The target was a type I secretion C-terminal target domain-containing protein from Acinetobacter sp. WCHA55: MAEEALKNSFVQQSLSRPLNAEDEVDTVVSGDTSNNTFTSDATVSELFVLNGGQDILKLIQNSSGETLVDYVSDFKVTEDKLDLSEFLDSNHVNSSNIQDYLGVSYDADLKTNTVSVRTDLNGNSKDILVLTNQSEYLSVQDLLINQAVMY

The starting design was an 82-residue minibinder: QRRRTRAEVLAELLREAREAIAKFAEKNPESGPDFLESLESIVERIEERMEKGSKKISAFALALLYNQYQKLQKLLKEEEEA

Co-folded model of the target and the binder:
């Protein structure tokens, strides 16, 4: 009784945080269980539902300079890849310095890993992608070990 | 793969989630998994906002709805194949 009531209260608290956010998406892009390749629409924020398989998500940089954030509901680092080649210039970014350009921060309350990039070492990092439903931190090293970033 | 508007997805997903919840409850009257309660709660909250005329729903709420719905559909498919 008390344990069940406490668990229900925790679930309600967790759900209310996402429902009060003002970060909306305009479209939802869903795949099937096969291997899919997705390309973002840089003019809007989108939710990607990969739906299993070995998928590639290519993020497109907005030419207006405005930072738009996309979301993925079911990213699995051992199966899926992020193509960040529009944000990480392979002429300057390599395995030795990529941690100066690519970052991930984890929010344990929201269970999100937020991916950020900087295109200029003197500039600020910009959030570009939020991985939701994440039970633990996914570091840049985890991404690299699993070959989950294409640049 | 399909690119759909938020409004199209929301209407379809809420209806399908309610149908899946009812189907699971019919086949499993004694108890359901913990995520079923989560799915019921988020569906109810989203429907309440829509009844009040709100068109806003966070990306997190929509992502959670998808995740919980997909778990339920996987369970229902496994029951049908057993």
């Amino acid at each position: 009784m008390a344990e069940e009531a406490l668990k229900n209260s925790f679930v309600q608290q967790s759900l209310s945080r996402p429902l009060n956010a003002e970060d909306e998406v305009d479209t939802v892009v869903s795949g099937d269980t096969s291997n899919n390749t997705f390309t973002s629409d840089a003019t809007v924020s989108e939710l990607f539902v990969l739906n299993g398989g070995q998928d590639i998500l290519k993020l497109i940089q907005n030419s207006s300079g405005e930072t738009l954030v996309d979301y993925v509901s079911d990213f699995k680092v051992t199966e899926d890849k992020l193509d960040l080649s529009e944000f990480l210039d392979s002429n300057h970014v390599n395995s030795s310095n990529i941690q100066d350009y690519l970052g991930v921060s984890y929010d344990a309350d929201l269970k999100t890993n937020t991916v950020s990039v900087r295109t200029d070492l003197n500039g600020n990092s910009k959030d570009i992608l939020v991985l939701t439903n994440q039970s633990e931190y996914l570091s840049v090293q985890d991404l690299l070990i699993n070959q989950a970033v294409m640049y | 793969q399909r690119r759909r508007t938020r409004a199209e997805v929301l209407a379809e997903l809420l209806r399908e989630a309610r149908e899946a919840i009812a189907k699971f409850a019919e086949k499993n009257p004694e108890s359901g998994p913990d995520f079923l309660e989560s799915l019921e709660s988020i569906v109810e909250r989203i429907e309440e906002r829509m009844e009040k005329g709100s068109k806003k729903i966070s990306a997190f709420a929509l992502a959670l709805l998808y995740n919980q719905y997909q778990k339920l559909q996987k369970l229902l498919k496994e029951e049908e194949e057993a």

The binder's N-terminal strand paired with the target strand bearing V28 and S30. Its second helix lay against target L15 and L19, and its third ran across target L47, Y71 and T132. Every structure and outcome described here was computed, not measured.

## Candidate 1: I46K/F60V

The predicted verdict on I46K/F60V was strongly destabilizing for binding. No reliable pose emerged. Binder I46 had only grazed target L19, but F60 had packed against target D23, Y71, T112 and T132, a surface valine is probably too small to cover.

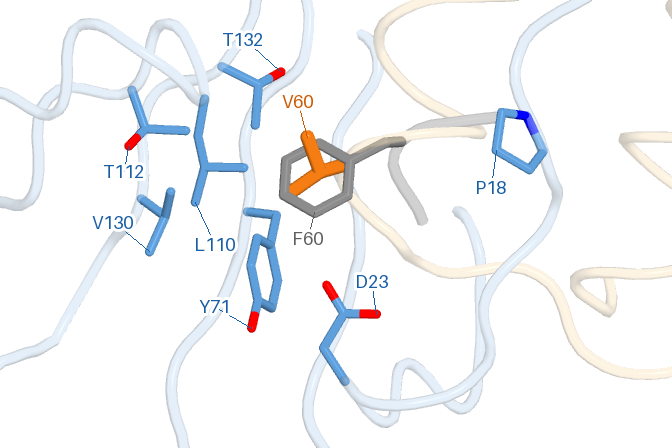
F60V near target D23, Y71, T112 and T132, with the old side chain gray, the new one orange and target residues blue. Each close-up shows one of several predicted models, with close polar atoms joined by dashes; only those that persist from model to model count as bonds in the text.

## Candidate 2: D34Q/S38Y

Incorporating D34Q/S38Y was predicted to reduce affinity sharply, and the complex could not be modelled confidently. In the second helix, D34 had lacked a steady contact and S38 had brushed target V11. A rigid tyrosine ring may not have fitted there.

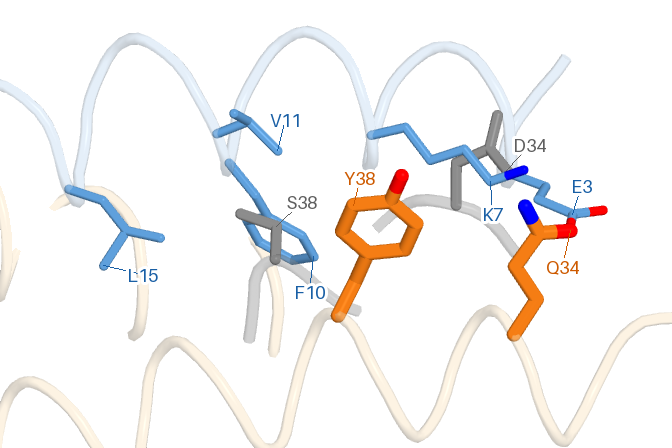
S38Y and D34Q near target K7, F10, V11 and L15.

## Candidate 3: G32E/Y66F

The modelled interface after G32E/Y66F was plausibly more stable, making this the parent sequence. Loop position 32 made no steady contact either way. F66 kept tyrosine's packing on target V28 and V49 and added L47, suggesting that this greasy patch suited a ring without a hydroxyl.

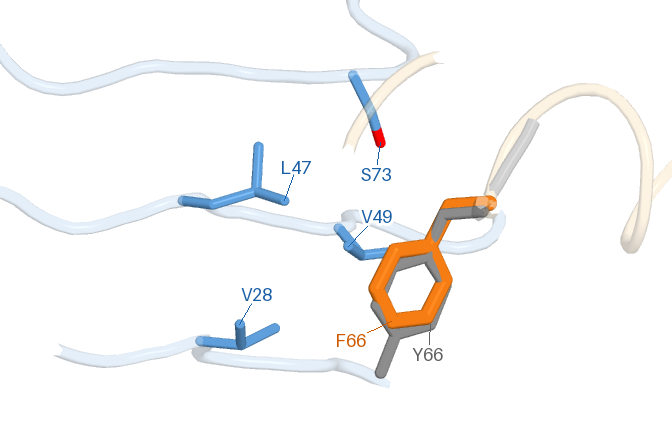
Y66F beside target V28, L47 and V49.

## Candidate 4: K56M/A63N

Put simply, K56M/A63N was predicted to make the binder stick far less tightly, and left no dependable pose. Methionine removed a positive charge beside target E24. Binder A63 had nestled against target L47, S73 and T132, where asparagine may have lacked room.

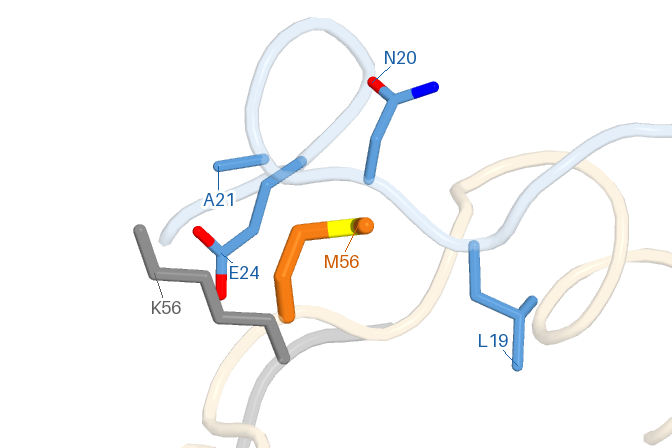
K56M near target E24, with the variant laid onto the earlier design's pose.

## Candidate 5: R4K/L62K

Against R4K/L62K, the parent sequence was predicted to be much the better binder. The variant's placement was uncertain. Binder R4 had paired with target V28 through its backbone, which lysine could also do. Replacing L62 seemed costlier, since it put a charge where leucine had packed on hydrophobic target L47.

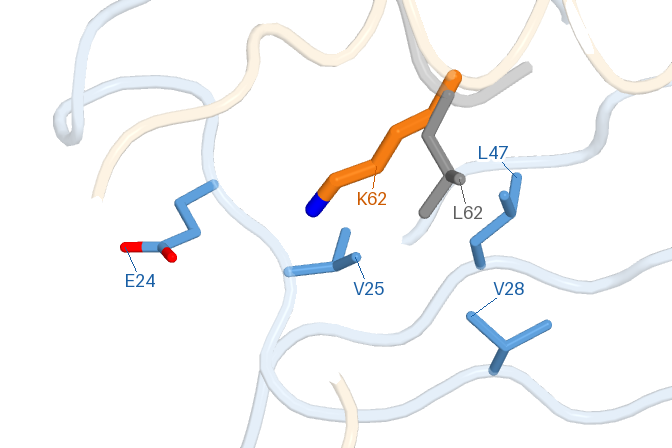
L62K near target V28 and L47, with the variant laid onto the earlier design's pose.

## Candidate 6: S38W/S58Y

Predicted affinity for S38W/S58Y was severely compromised, with no trustworthy pose. Binder S38 had skimmed target V11, and loop residue S58 had skimmed target P18, L19 and D23. Either large ring could have crowded the interface.

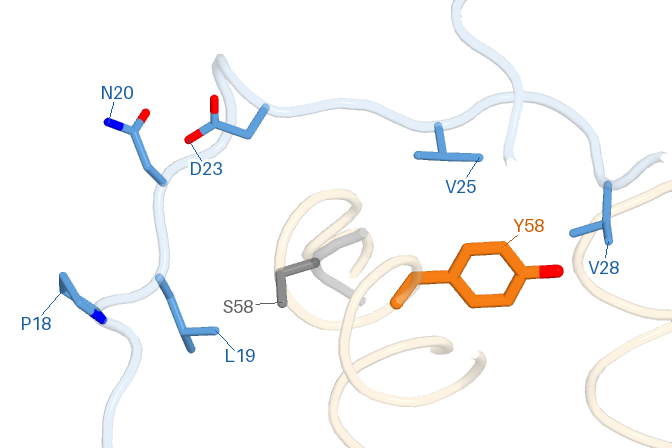
S58Y near target P18, L19 and D23.

## Candidate 7: R3F/A63M

R3F/A63M was computed to be highly destabilizing for binding, and no convincing complex formed. Binder R3 had packed on target T27 and V29, hydrogen-bonded to the T39 backbone and formed a salt bridge with E46. Phenylalanine can supply neither polar interaction, while methionine again enlarged the seemingly confined position 63.

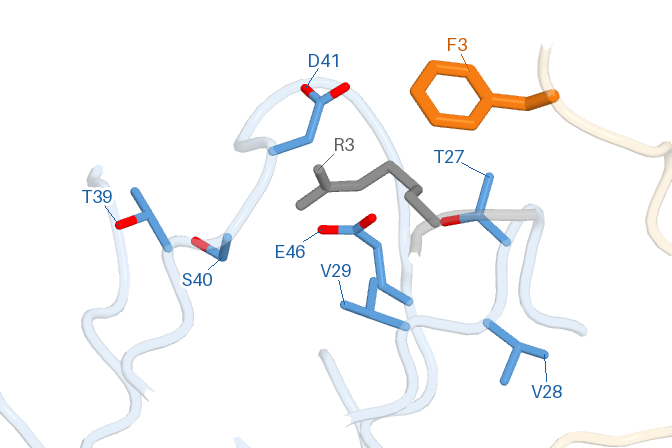
R3F near target T27, V29, T39 and E46, with the variant laid onto the earlier design's pose.

## Candidate 8: R2N/R6Q

Incorporating R2N/R6Q was predicted to boost affinity, and it became the parent sequence. Binder N2 kept the backbone pairing with target S30. Q6 retained hydrogen bonds to the target's V25 and D26 backbone but lost the salt bridge with E24. New contacts perhaps compensated: binder K56 formed a salt bridge with target D26, and I57 packed on target L19.

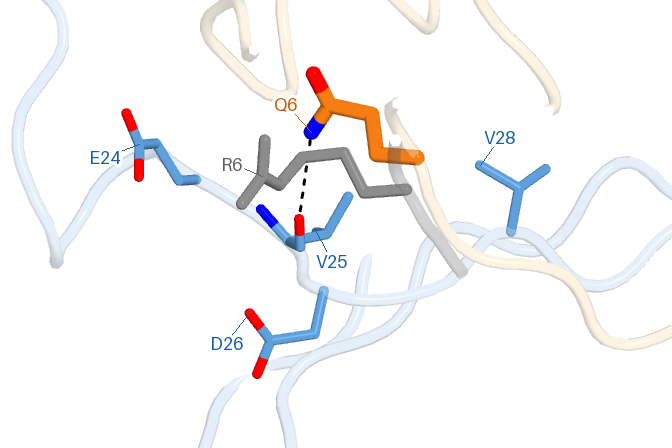
R6Q beside target E24, V25 and D26.

## Candidate 9: N2I/R4V

The modelled interface after N2I/R4V was much less stable, although backbone pairing with target S30 and V28 survived. Elsewhere, binder V9, I57 and F60 lost packing on target V28, L19 and L110 respectively, while L64 gained target S14. The swapped residues' own contacts did not explain the decline.

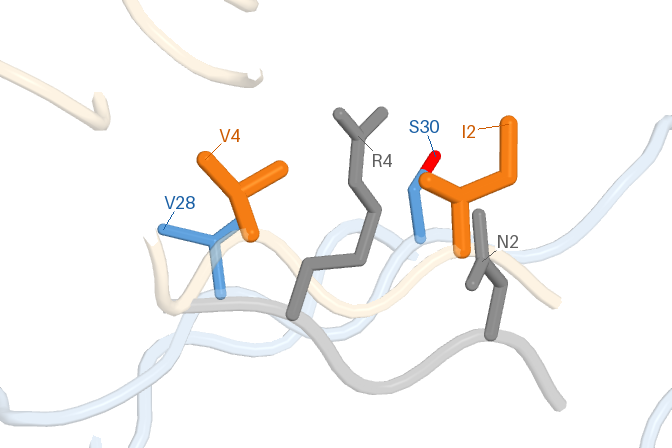
R4V and N2I beside target V28 and S30.

## Candidate 10: R4L/I57F

R4L/I57F was expected to make the binder stick less tightly. Binder L4 lost the backbone pairing with target V28, and F57 traded packing on target L19 for a backbone bond with V25. Binder R45 and S58 picked up L19, but Q6 and A63 lost backbone bonds to target D26 and N133, which may have outweighed the gains.

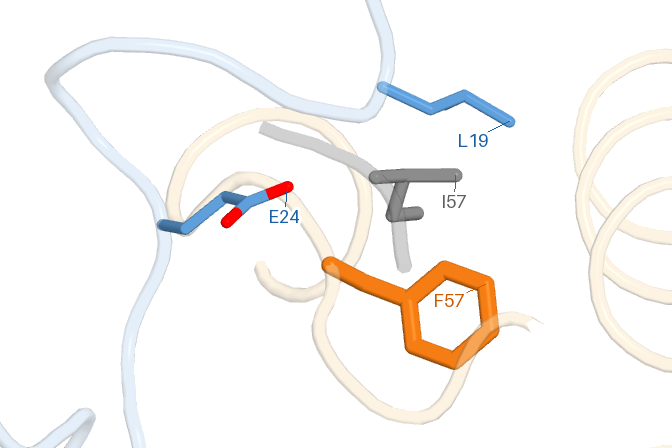
I57F near target L19 and E24.

## Candidate 11: Q6A/K56R

With Q6A/K56R, the parent sequence remained by far the better predicted binder. R56 kept lysine's contacts and added a hydrogen bond to the target's E24 backbone. Alanine, however, lost glutamine's bond to the target's V25 backbone, and binder I57, F60 and A63 each shed packing. New hydrogen bonds around the loop apparently could not compensate.

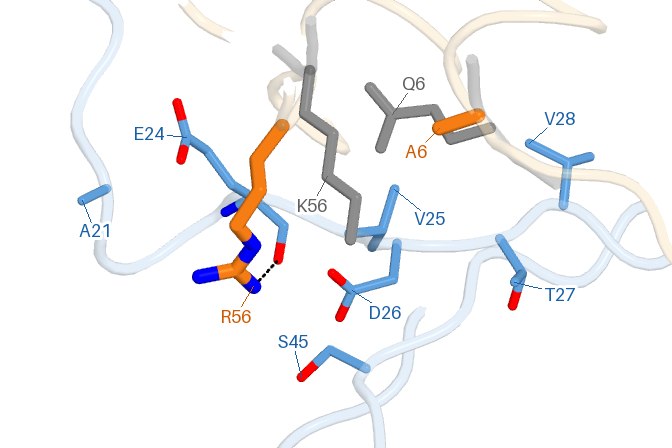
K56R and Q6A near target E24, V25 and D26, with the old binder laid onto the new pose.

## Candidate 12: Q1N/S38L

Predicted affinity for Q1N/S38L was improved, and both swaps entered the parent sequence. Binder N1 still packed on target F38 and restored a hydrogen bond to the T37 backbone. Where serine had made only glancing contact, L38 packed on target V11, S14 and L15. Leucine plausibly filled a hydrophobic gap too tight for tyrosine or tryptophan, though neither swap was tested alone.

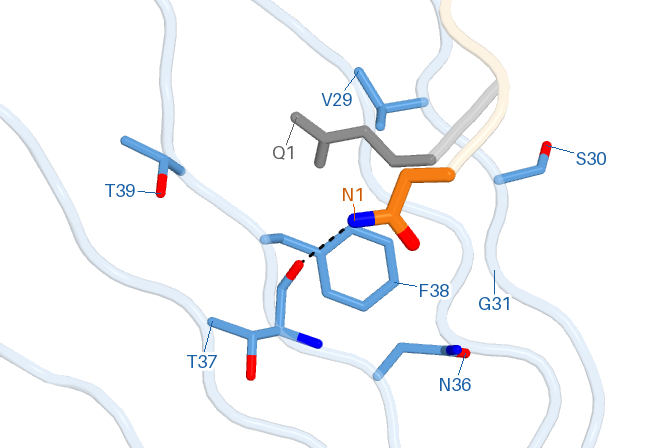
Q1N beside target T37 and F38.

## Candidate 13: V9G/L64N

The computed verdict on V9G/L64N was strongly destabilizing for binding. Glycine gave up binder V9's packing on target V28, and N64 exchanged packing on target P18 for a hydrogen bond to S14. The pose shifted and binder N2 lost its pairing with target S30, suggesting that these hydrophobic contacts had helped seat the binder.

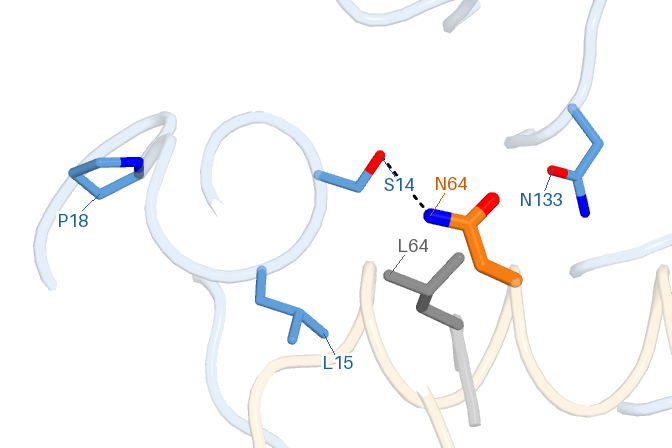
L64N near target S14 and P18.

## Candidate 14: E37Y/I57K

Incorporating E37Y/I57K was predicted to cut affinity steeply. Tyrosine reached target V11 and removed a like-charge approach to target E4, but sacrificed the salt bridge with target K7. Binder K57 packed on target E24, while nearby S58 and A61 came away from target A21 and P18. Either loss may have mattered.

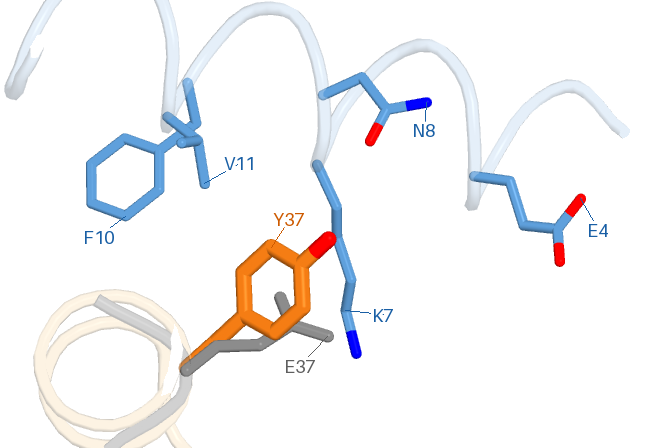
E37Y near target E4, K7 and V11.

## Candidate 15: R45Y/L64I

After R45Y/L64I, the modelled interface was far less stable. Binder Y45 kept target L19 but lost arginine's packing on L15 and hydrogen bond to Q12. Binder I64 packed on target L15 instead of P18. Again the pose shifted and the pairing with target S30 broke, hinting that position 64 needed leucine's shape as well as its hydrophobicity.

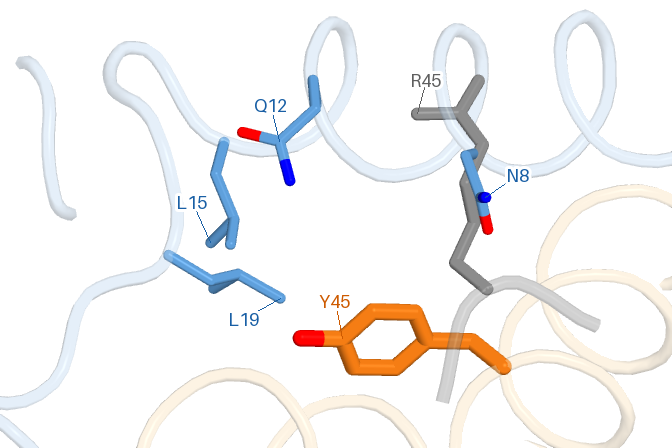
R45Y near target Q12, L15 and L19.

## Candidate 16: I42L/N67F

I42L/N67F was predicted to make the binder stick more tightly, and was carried forward. Binder L42 packed on target L19 as well as L15, plausibly covering that hydrophobic pair better than isoleucine. F67, like asparagine, packed on target N133, so its contribution was unclear.

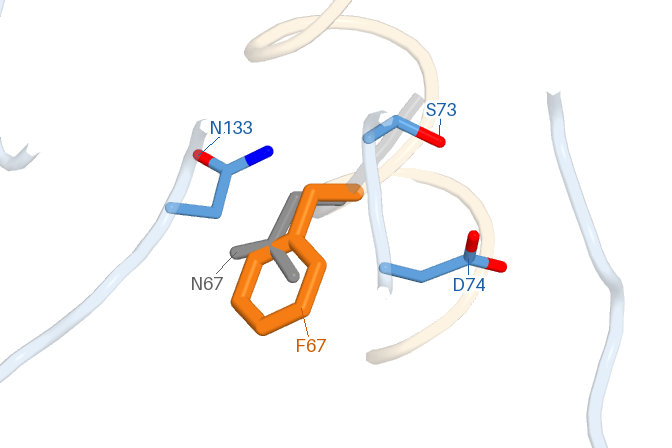
N67F near target S73, D74 and N133.

## The final design

Candidate 16 was the best overall, with far better predicted binding than the start. It carried Q1N/R2N/R6Q/G32E/S38L/I42L/Y66F/N67F: NNRRTQAEVLAELLREAREAIAKFAEKNPESEPDFLELLESLVERIEERMEKGSKKISAFALALLFFQYQKLQKLLKEEEEA

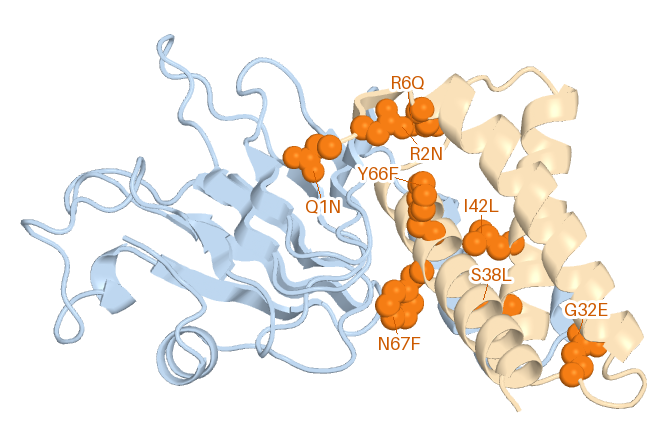
The final complex, with the target pale blue, the binder pale orange and side chains differing from the start as orange spheres.

Because swaps came in pairs, preferences at single positions remained inferences. The predictions favored an N-terminal strand paired with target V28 and S30, with binder R3 reaching target E46 and R4 retained. Beside the target's E24 to D26 loop, they favored a hydrogen-bonding glutamine at 6 and lysine at 56.

Hydrophobic packing carried much of the rest: binder leucines at 38 and 42 on the target's L15 and L19 surface, L64 on target P18, and V9, L62 and F66 on the target's V28, L47 and V49 patch. Position 60 suited a large aromatic against target Y71 and T132, and position 63 a small alanine.

The predictions argued against large rings at 38 or 58, a charge at 62, anything bigger at 63, shrinking 9 or 60, and replacing E37, R45, I57 or L64.